Q: The target is Replication factor A protein 3 from Petrosaviidae: MDTSSPAAIVNGEILNKFVGRRVRTVVQVQRNEGGMVFGQSTDGHQLTIKSAMDIPVSHFMEVYGIAEHNQTIRAEVCTDFGPNFDAKAFDGLCKLANDKFKHLFL

The starting minibinder is: NRPPPTTEEDARFYMSAYLTALRALLRELDAAGGDEEARARLEEQIADVRSIIETYAAHGIGPLPVSEAEFLRQVAERQ

Here is the predicted structure of the unmutated complex.
Amino acid sequence: MDTSSPAAIVNGEILNKFVGRRVRTVVQVQRNEGGMVFGQSTDGHQLTIKSAMDIPVSHFMEVYGIAEHNQTIRAEVCTDFGPNFDAKAFDGLCKLANDKFKHLFL
Amino acid sequence: NRPPPTTEEDARFYMSAYLTALRALLRELDAAGGDEEARARLEEQIADVRSIIETYAAHGIGPLPVSEAEFLRQVAERQ
């Protein structure tokens, strides 16, 4: 029996509700600095991604990692989605997964 | 406690769950009748879910079997 929760799919608005938990999110890269990525969430919040890989500025990056305080995620896996990504659709999915269909994921 | 799922197991779980949600949304749309506001909301939700499933599959996050890829094409054609 599974006793651990799968990663929650989050945007910047709800990230703080998942501190200490594994999350999946997407950010658009604004700056790379010393193993950190500073980026904007799909819903416009500023996020800091620690232990990130070097992904080109303006590309969208999917982050799988541990949510921390202060809009920060410690990355475990990063995936480069390139310069085009449907940010509106991602936010819509986040709302559905955390509200209407929450019972399917818990 | 068991260890947390791998990224692949996690992705497979959520892709399956989102396909299930997509099917539920389609059933709701079919049942909505003439409720224009509900239909518009459901169509937007369906498009959002489909777009993300397709994006994740294209980047190797959660495998998408051929039968589900055909299903997604049919959903897109209905819209």

A: Every structure and binding effect described here is a computed prediction, not a measurement.

Q: What do the binder mutations Thr7Pro and Asp48Asn do?

A: Thr7, in helix 1, contacts target Arg24, Tyr64 and Val77; Asp48, in helix 2, forms a salt bridge with target Lys88. The pair is predicted to weaken binding, so the start remains the baseline. Proline keeps threonine's contacts, while neutral Asn48 loses the bridge. Neither mutation can be blamed alone.

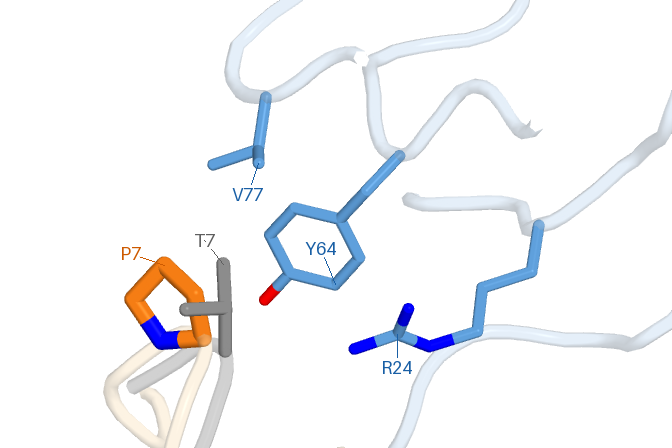
Thr7Pro beside target Arg24, Tyr64 and Val77, with the old side chain gray, the new orange and target residues blue. Dashes in these pictures mark polar contacts in a single prediction; the text follows the consensus of the predictions, so the two can differ.

Q: What about Arg2Glu with Asp48Pro?

A: Loop residue Arg2 grazes target Thr3 and Ser4, and Asp48 pairs with target Lys88. This design is far inferior by the score. Glu2 has no stable partner, and both binder bridges to Lys88 disappear. Proline, lacking a backbone amide hydrogen, probably distorts helix 2.

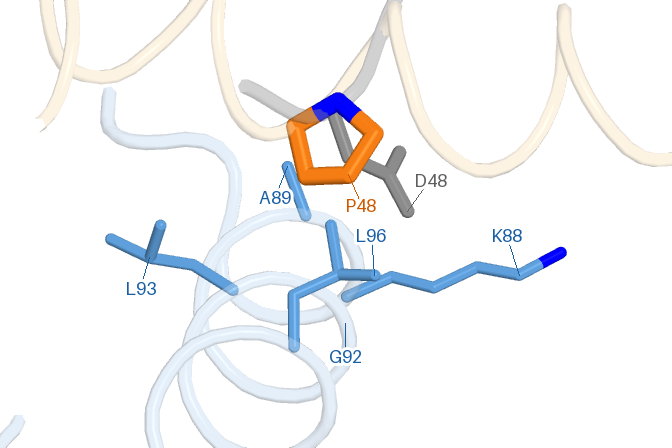
Asp48Pro near target Lys88, Ala89, Gly92 and Leu93.

Q: And Leu25Phe with Glu44His?

A: Leu25, in helix 1, rests on target Phe101; Glu44, in helix 2, bridges to target Lys88. The mutations are predicted to diminish binding sharply. Phe25 also reaches target Leu96, but His44 disengages and Asp48 loses its bridge. The bulkier ring may shift the helices.

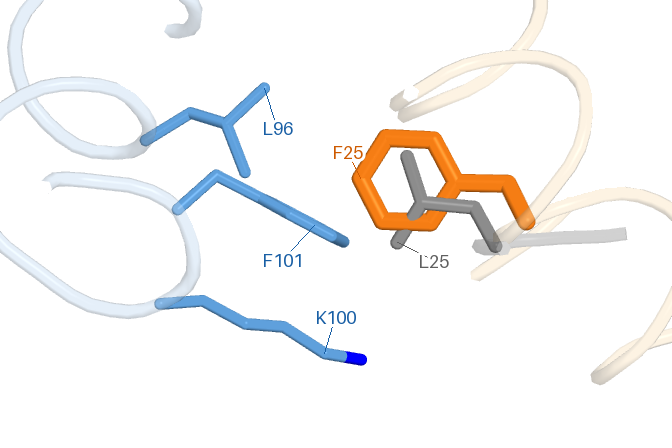
Leu25Phe beside target Leu96 and Phe101.

Q: How do Gln45Trp and Tyr56Ile fare?

A: In helix 2, Gln45 touches target Leu96, and Tyr56 meets target Glu62 and Phe81. The design is far inferior by the score. It cannot be placed reliably, so no contacts explain why.

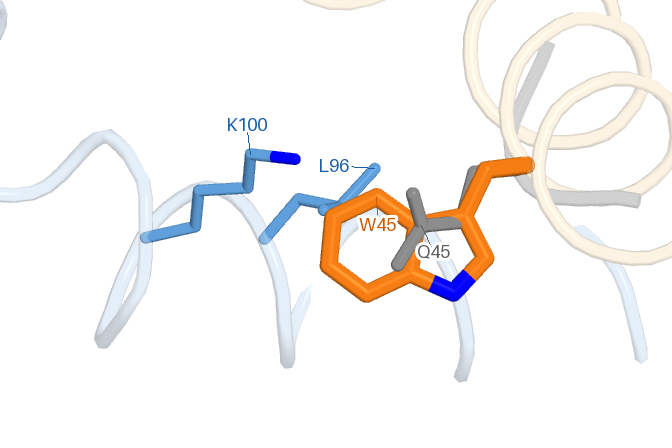
Gln45Trp overlaid on the baseline pose, near target Leu96 and Lys100.

Q: What happens with Glu28Lys and Asp48Gln?

A: Glu28, in helix 1, pairs with target Lys100, and Asp48 with target Lys88. Replacing both is predicted to weaken binding greatly. Both bridges go, and binder Lys28 sits near the positive Lys100, suggesting repulsion.

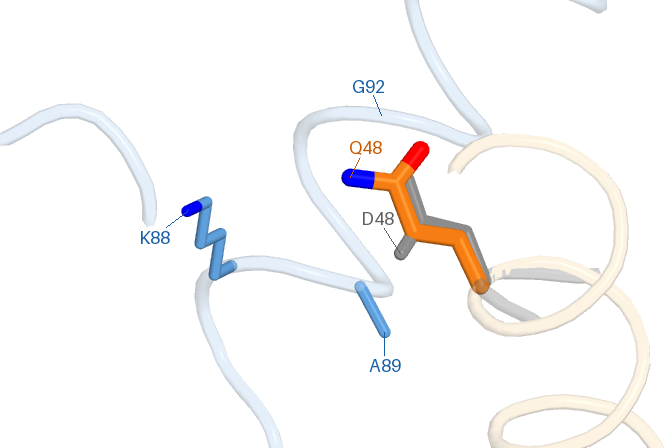
Asp48Gln beside target Lys88 and Ala89.

Q: And Tyr18Met with Ile61Thr?

A: Tyr18, in helix 1, lies against target Ile9, Leu93, Ala97 and Phe105; loop residue Ile61 touches target Glu62, Thr79 and Phe81. The design is superior by the score and becomes the baseline. Met18 keeps Leu93 and Phe105, binder Tyr14 now reaches Leu93, and Thr61 disengages. Flexible methionine may fit this hydrophobic patch more comfortably, though the mutations are not separated here.

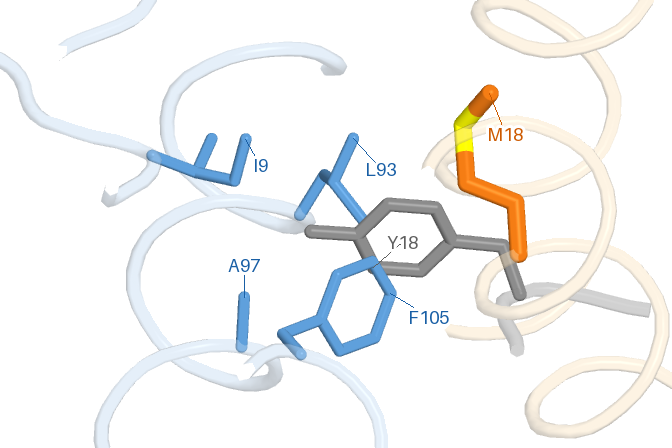
Tyr18Met among target Ile9, Leu93, Ala97 and Phe105.

Q: What about Met18Phe and Tyr56Asn?

A: Met18 contacts target Leu93 and Phe105, while Tyr56 now only brushes target Arg24 and Glu62. These mutations are predicted to diminish binding greatly. No dependable pose emerges, leaving the cause unresolved.

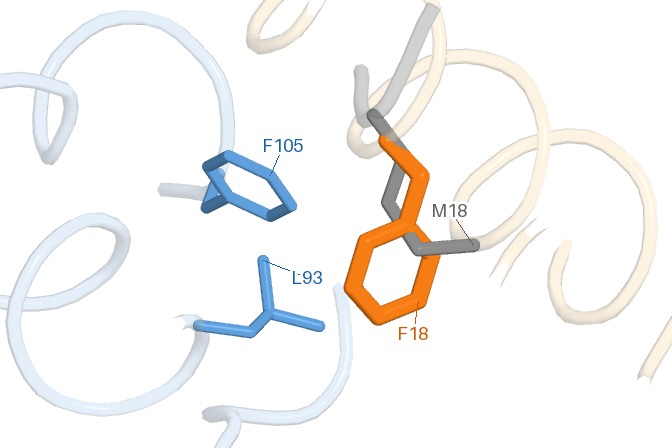
Met18Phe overlaid on the baseline pose, near target Leu93 and Phe105.

Q: And Leu25Ala with Asp48Glu?

A: Leu25 touches target Phe101, and Asp48 target Lys88 and Ala89. By the score, this design is far inferior. Its placement is uncertain, though alanine may be too small to cover Phe101.

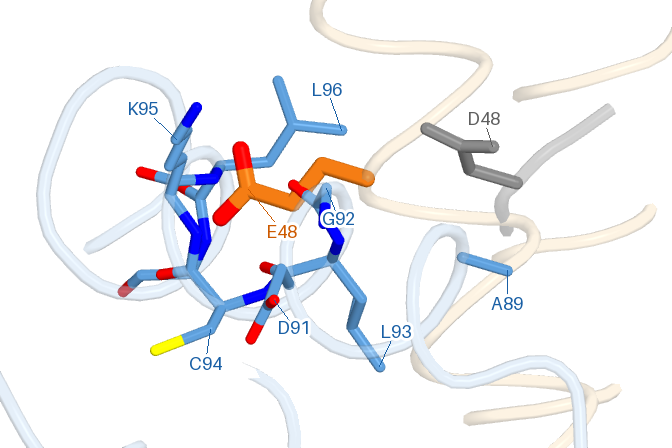
Asp48Glu overlaid on the baseline pose, near target Ala89, Gly92 and Leu93.

Q: What do Asp10Asn and Leu26Glu do?

A: In helix 1, Asp10 bridges to target Arg24, hydrogen-bonds to the target Ala7 backbone and touches target Tyr64; Leu26 has no stable partner. The pair is predicted to weaken binding. Asn10 only skims the surface and Glu26 stays unengaged, so losing the charge opposite Arg24 is a plausible cause.

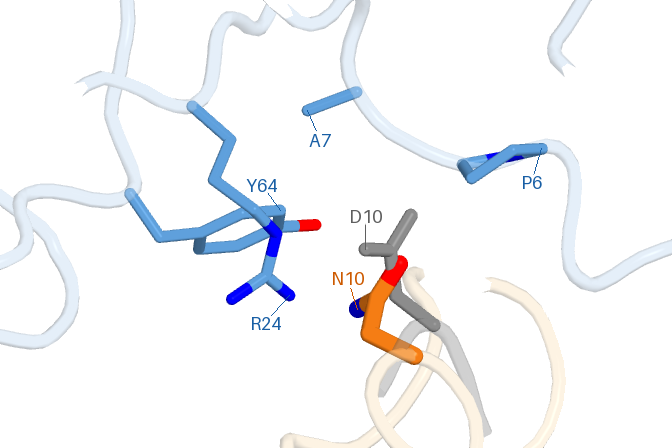
Asp10Asn near target Ala7, Arg24 and Tyr64.

Q: How about Arg2Leu and Pro4Glu?

A: In the opening loop, Arg2 grazes target Ser4, and Pro4 target Thr3 and Arg22. The design is far inferior by the score. It has no reliable pose, and such light contacts do not explain the drop.

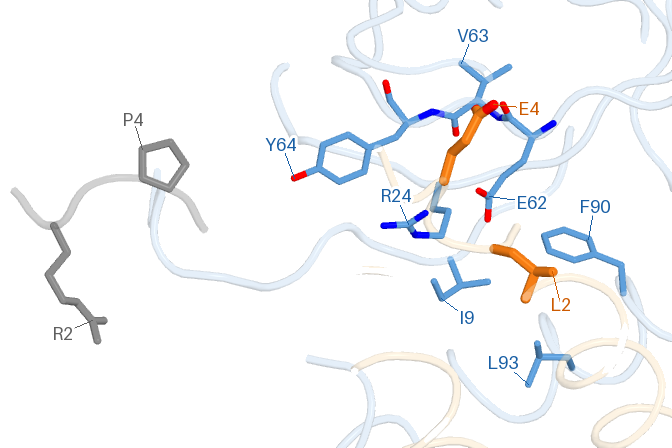
Arg2Leu and Pro4Glu overlaid on the baseline pose, with target Arg24, Glu62 and Tyr64.

Q: And Thr6Met with Leu42Asp?

A: Loop residue Thr6 brushes target Tyr64; Leu42, in helix 2, brushes target Lys100. Predicted binding is essentially unchanged, and the baseline stays. Met6 settles against target Arg22, while Asp42 hardly reaches Lys100. Both positions appear peripheral.

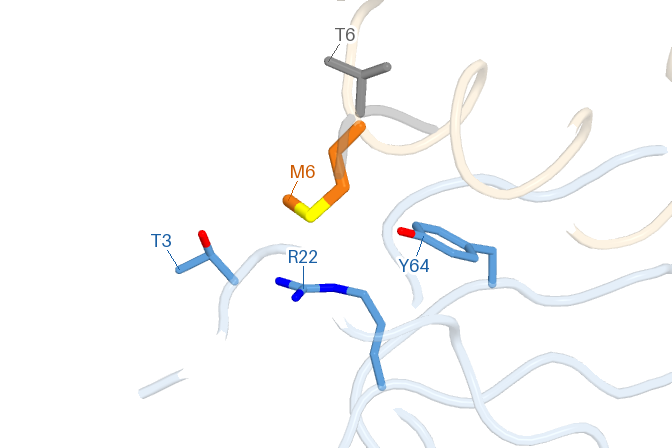
Thr6Met near target Thr3, Arg22 and Tyr64.

Q: What comes of Ile52Gln and Tyr56Leu?

A: Ile52, in helix 2, nestles among target Phe85, Ala89, Phe90 and Leu93; Tyr56 skims target Arg24 and Glu62. The mutations are predicted to weaken binding severely. No trustworthy pose results, but polar glutamine probably suits that hydrophobic pocket poorly.

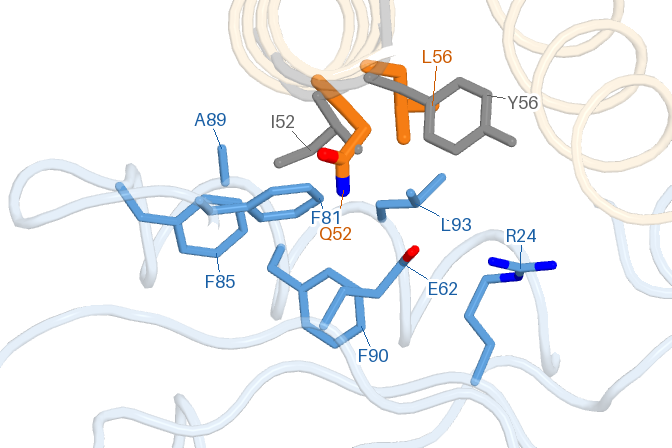
Ile52Gln and Tyr56Leu overlaid on the baseline pose, near target Glu62, Phe85 and Phe90.

Q: And Ile52Phe with Thr55Met?

A: Ile52 occupies that pocket, and Thr55, a turn along, touches target Phe81 and Phe85. This design is far inferior by the score. Phe52 loses target Ala89 and Met55 loses Phe81, suggesting that the larger side chains fit poorly despite being hydrophobic.

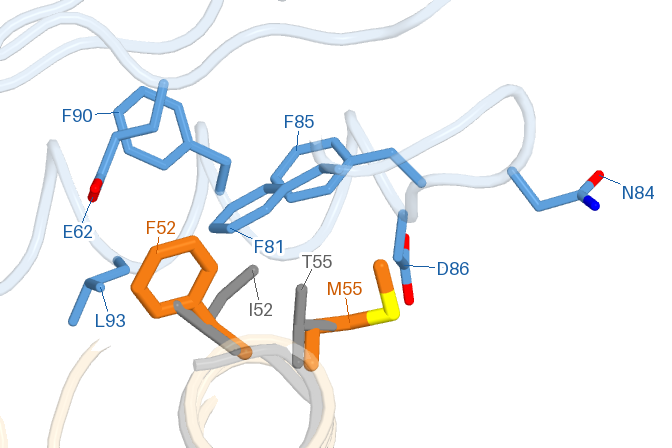
Ile52Phe and Thr55Met near target Phe81, Phe85, Phe90 and Leu93.

Q: What about Asp10Asn with Ile52Thr?

A: Asp10 holds target Arg24 and Ala7, and Ile52 fills the pocket by target Phe90. The combination is predicted to diminish binding. Asn10 hydrogen-bonds to Arg24 but loses the salt bridge and backbone bond, while Thr52 retains only target Leu93. Either loss could contribute.

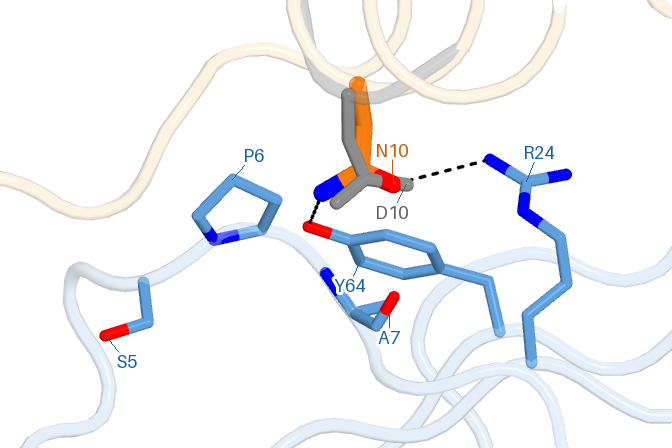
Asp10Asn beside target Pro6, Ala7, Arg24 and Tyr64.

Q: How do Thr7Phe and Glu44Trp fare?

A: Thr7 lies on target Tyr64 and Val77, and Glu44 pairs with target Lys88. The design is about level by the score and is not kept. Phe7 preserves threonine's contacts, Trp44 disengages, and both bridges to Lys88 vanish, suggesting they are dispensable here.

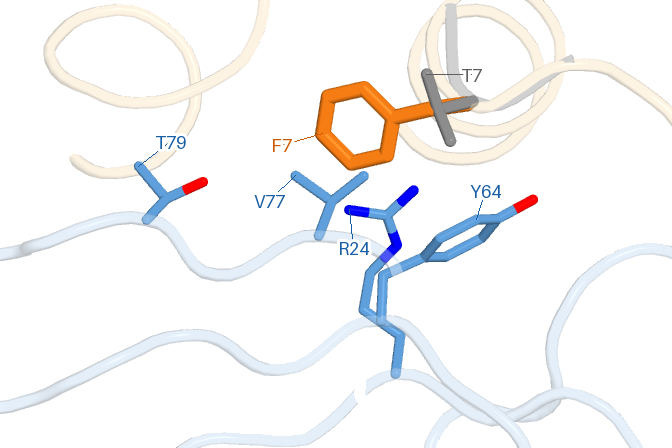
Thr7Phe beside target Tyr64 and Val77.

Q: And Thr7Pro with Thr61Ile?

A: Thr7 touches target Tyr64 and Val77, while Thr61 has no stable partner. The pair is predicted to boost binding and becomes the baseline. Pro7 keeps those contacts, the restored Ile61 meets target Thr79 and Phe81, and binder Tyr56 hydrogen-bonds to target Glu62 and regains Phe81. Renewed packing probably helps, and proline may suit the start of a helix.

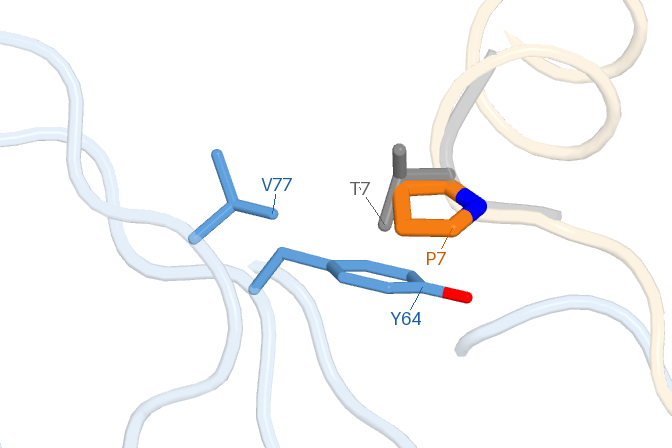
Thr7Pro beside target Tyr64 and Val77.

Q: What about Asp48Gln and Ile61Leu?

A: Asp48 contacts target Lys88 and Ala89, and Ile61 target Thr79 and Phe81. Predicted binding holds about steady, so the baseline stays. Leu61 keeps the same partners, while Gln48 loses the bridge, which again looks dispensable.

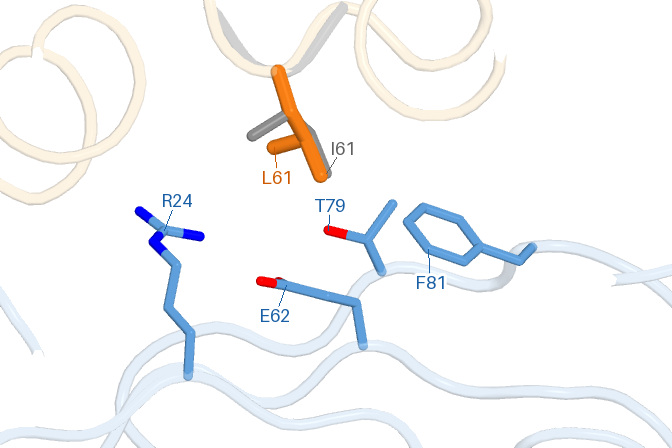
Ile61Leu near target Thr79 and Phe81.

Q: Which design is best overall?

A: The one carrying Thr7Pro and Tyr18Met, with Ile61 restored, is far superior to the start by the score, and its interface is confidently modelled: NRPPPTPEEDARFYMSAMLTALRALLRELDAAGGDEEARARLEEQIADVRSIIETYAAHGIGPLPVSEAEFLRQVAERQ

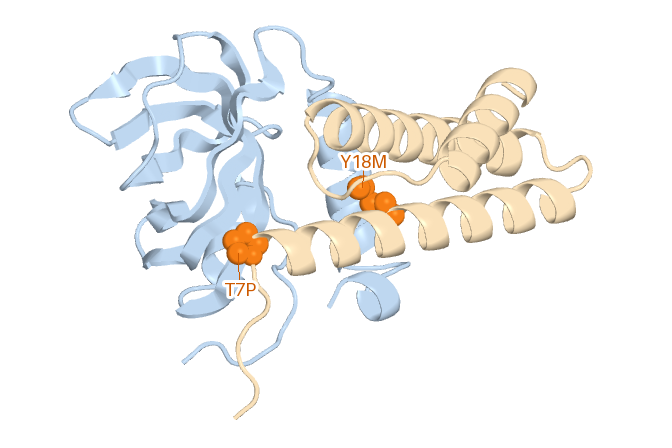
The final complex, with the target pale blue, the binder pale orange, and Thr7Pro and Tyr18Met as orange spheres.

Q: What does this target want from a binder?

A: The predictions favor closely fitted hydrophobic side chains on two helices: methionine at binder position 18 against target Leu93 and Phe105, leucine at 25 against target Phe101, and isoleucine at 52 in the pocket by target Phe85 and Phe90. Isoleucine or leucine at 61 covers target Phe81, alongside tyrosine at 56. They also favor acidic residues at 10 and 28, facing target Arg24 and Lys100. The bridges to target Lys88 appear less important, and position 7 accepts varied side chains.

Since the mutations come in pairs, the cautions are inferences. The predictions disfavor polar or bulky residues at 52, replacing binder Tyr56, neutralizing position 10, a positive charge at 28 and proline within helix 2. Even the lightly engaged opening loop may be sensitive to change.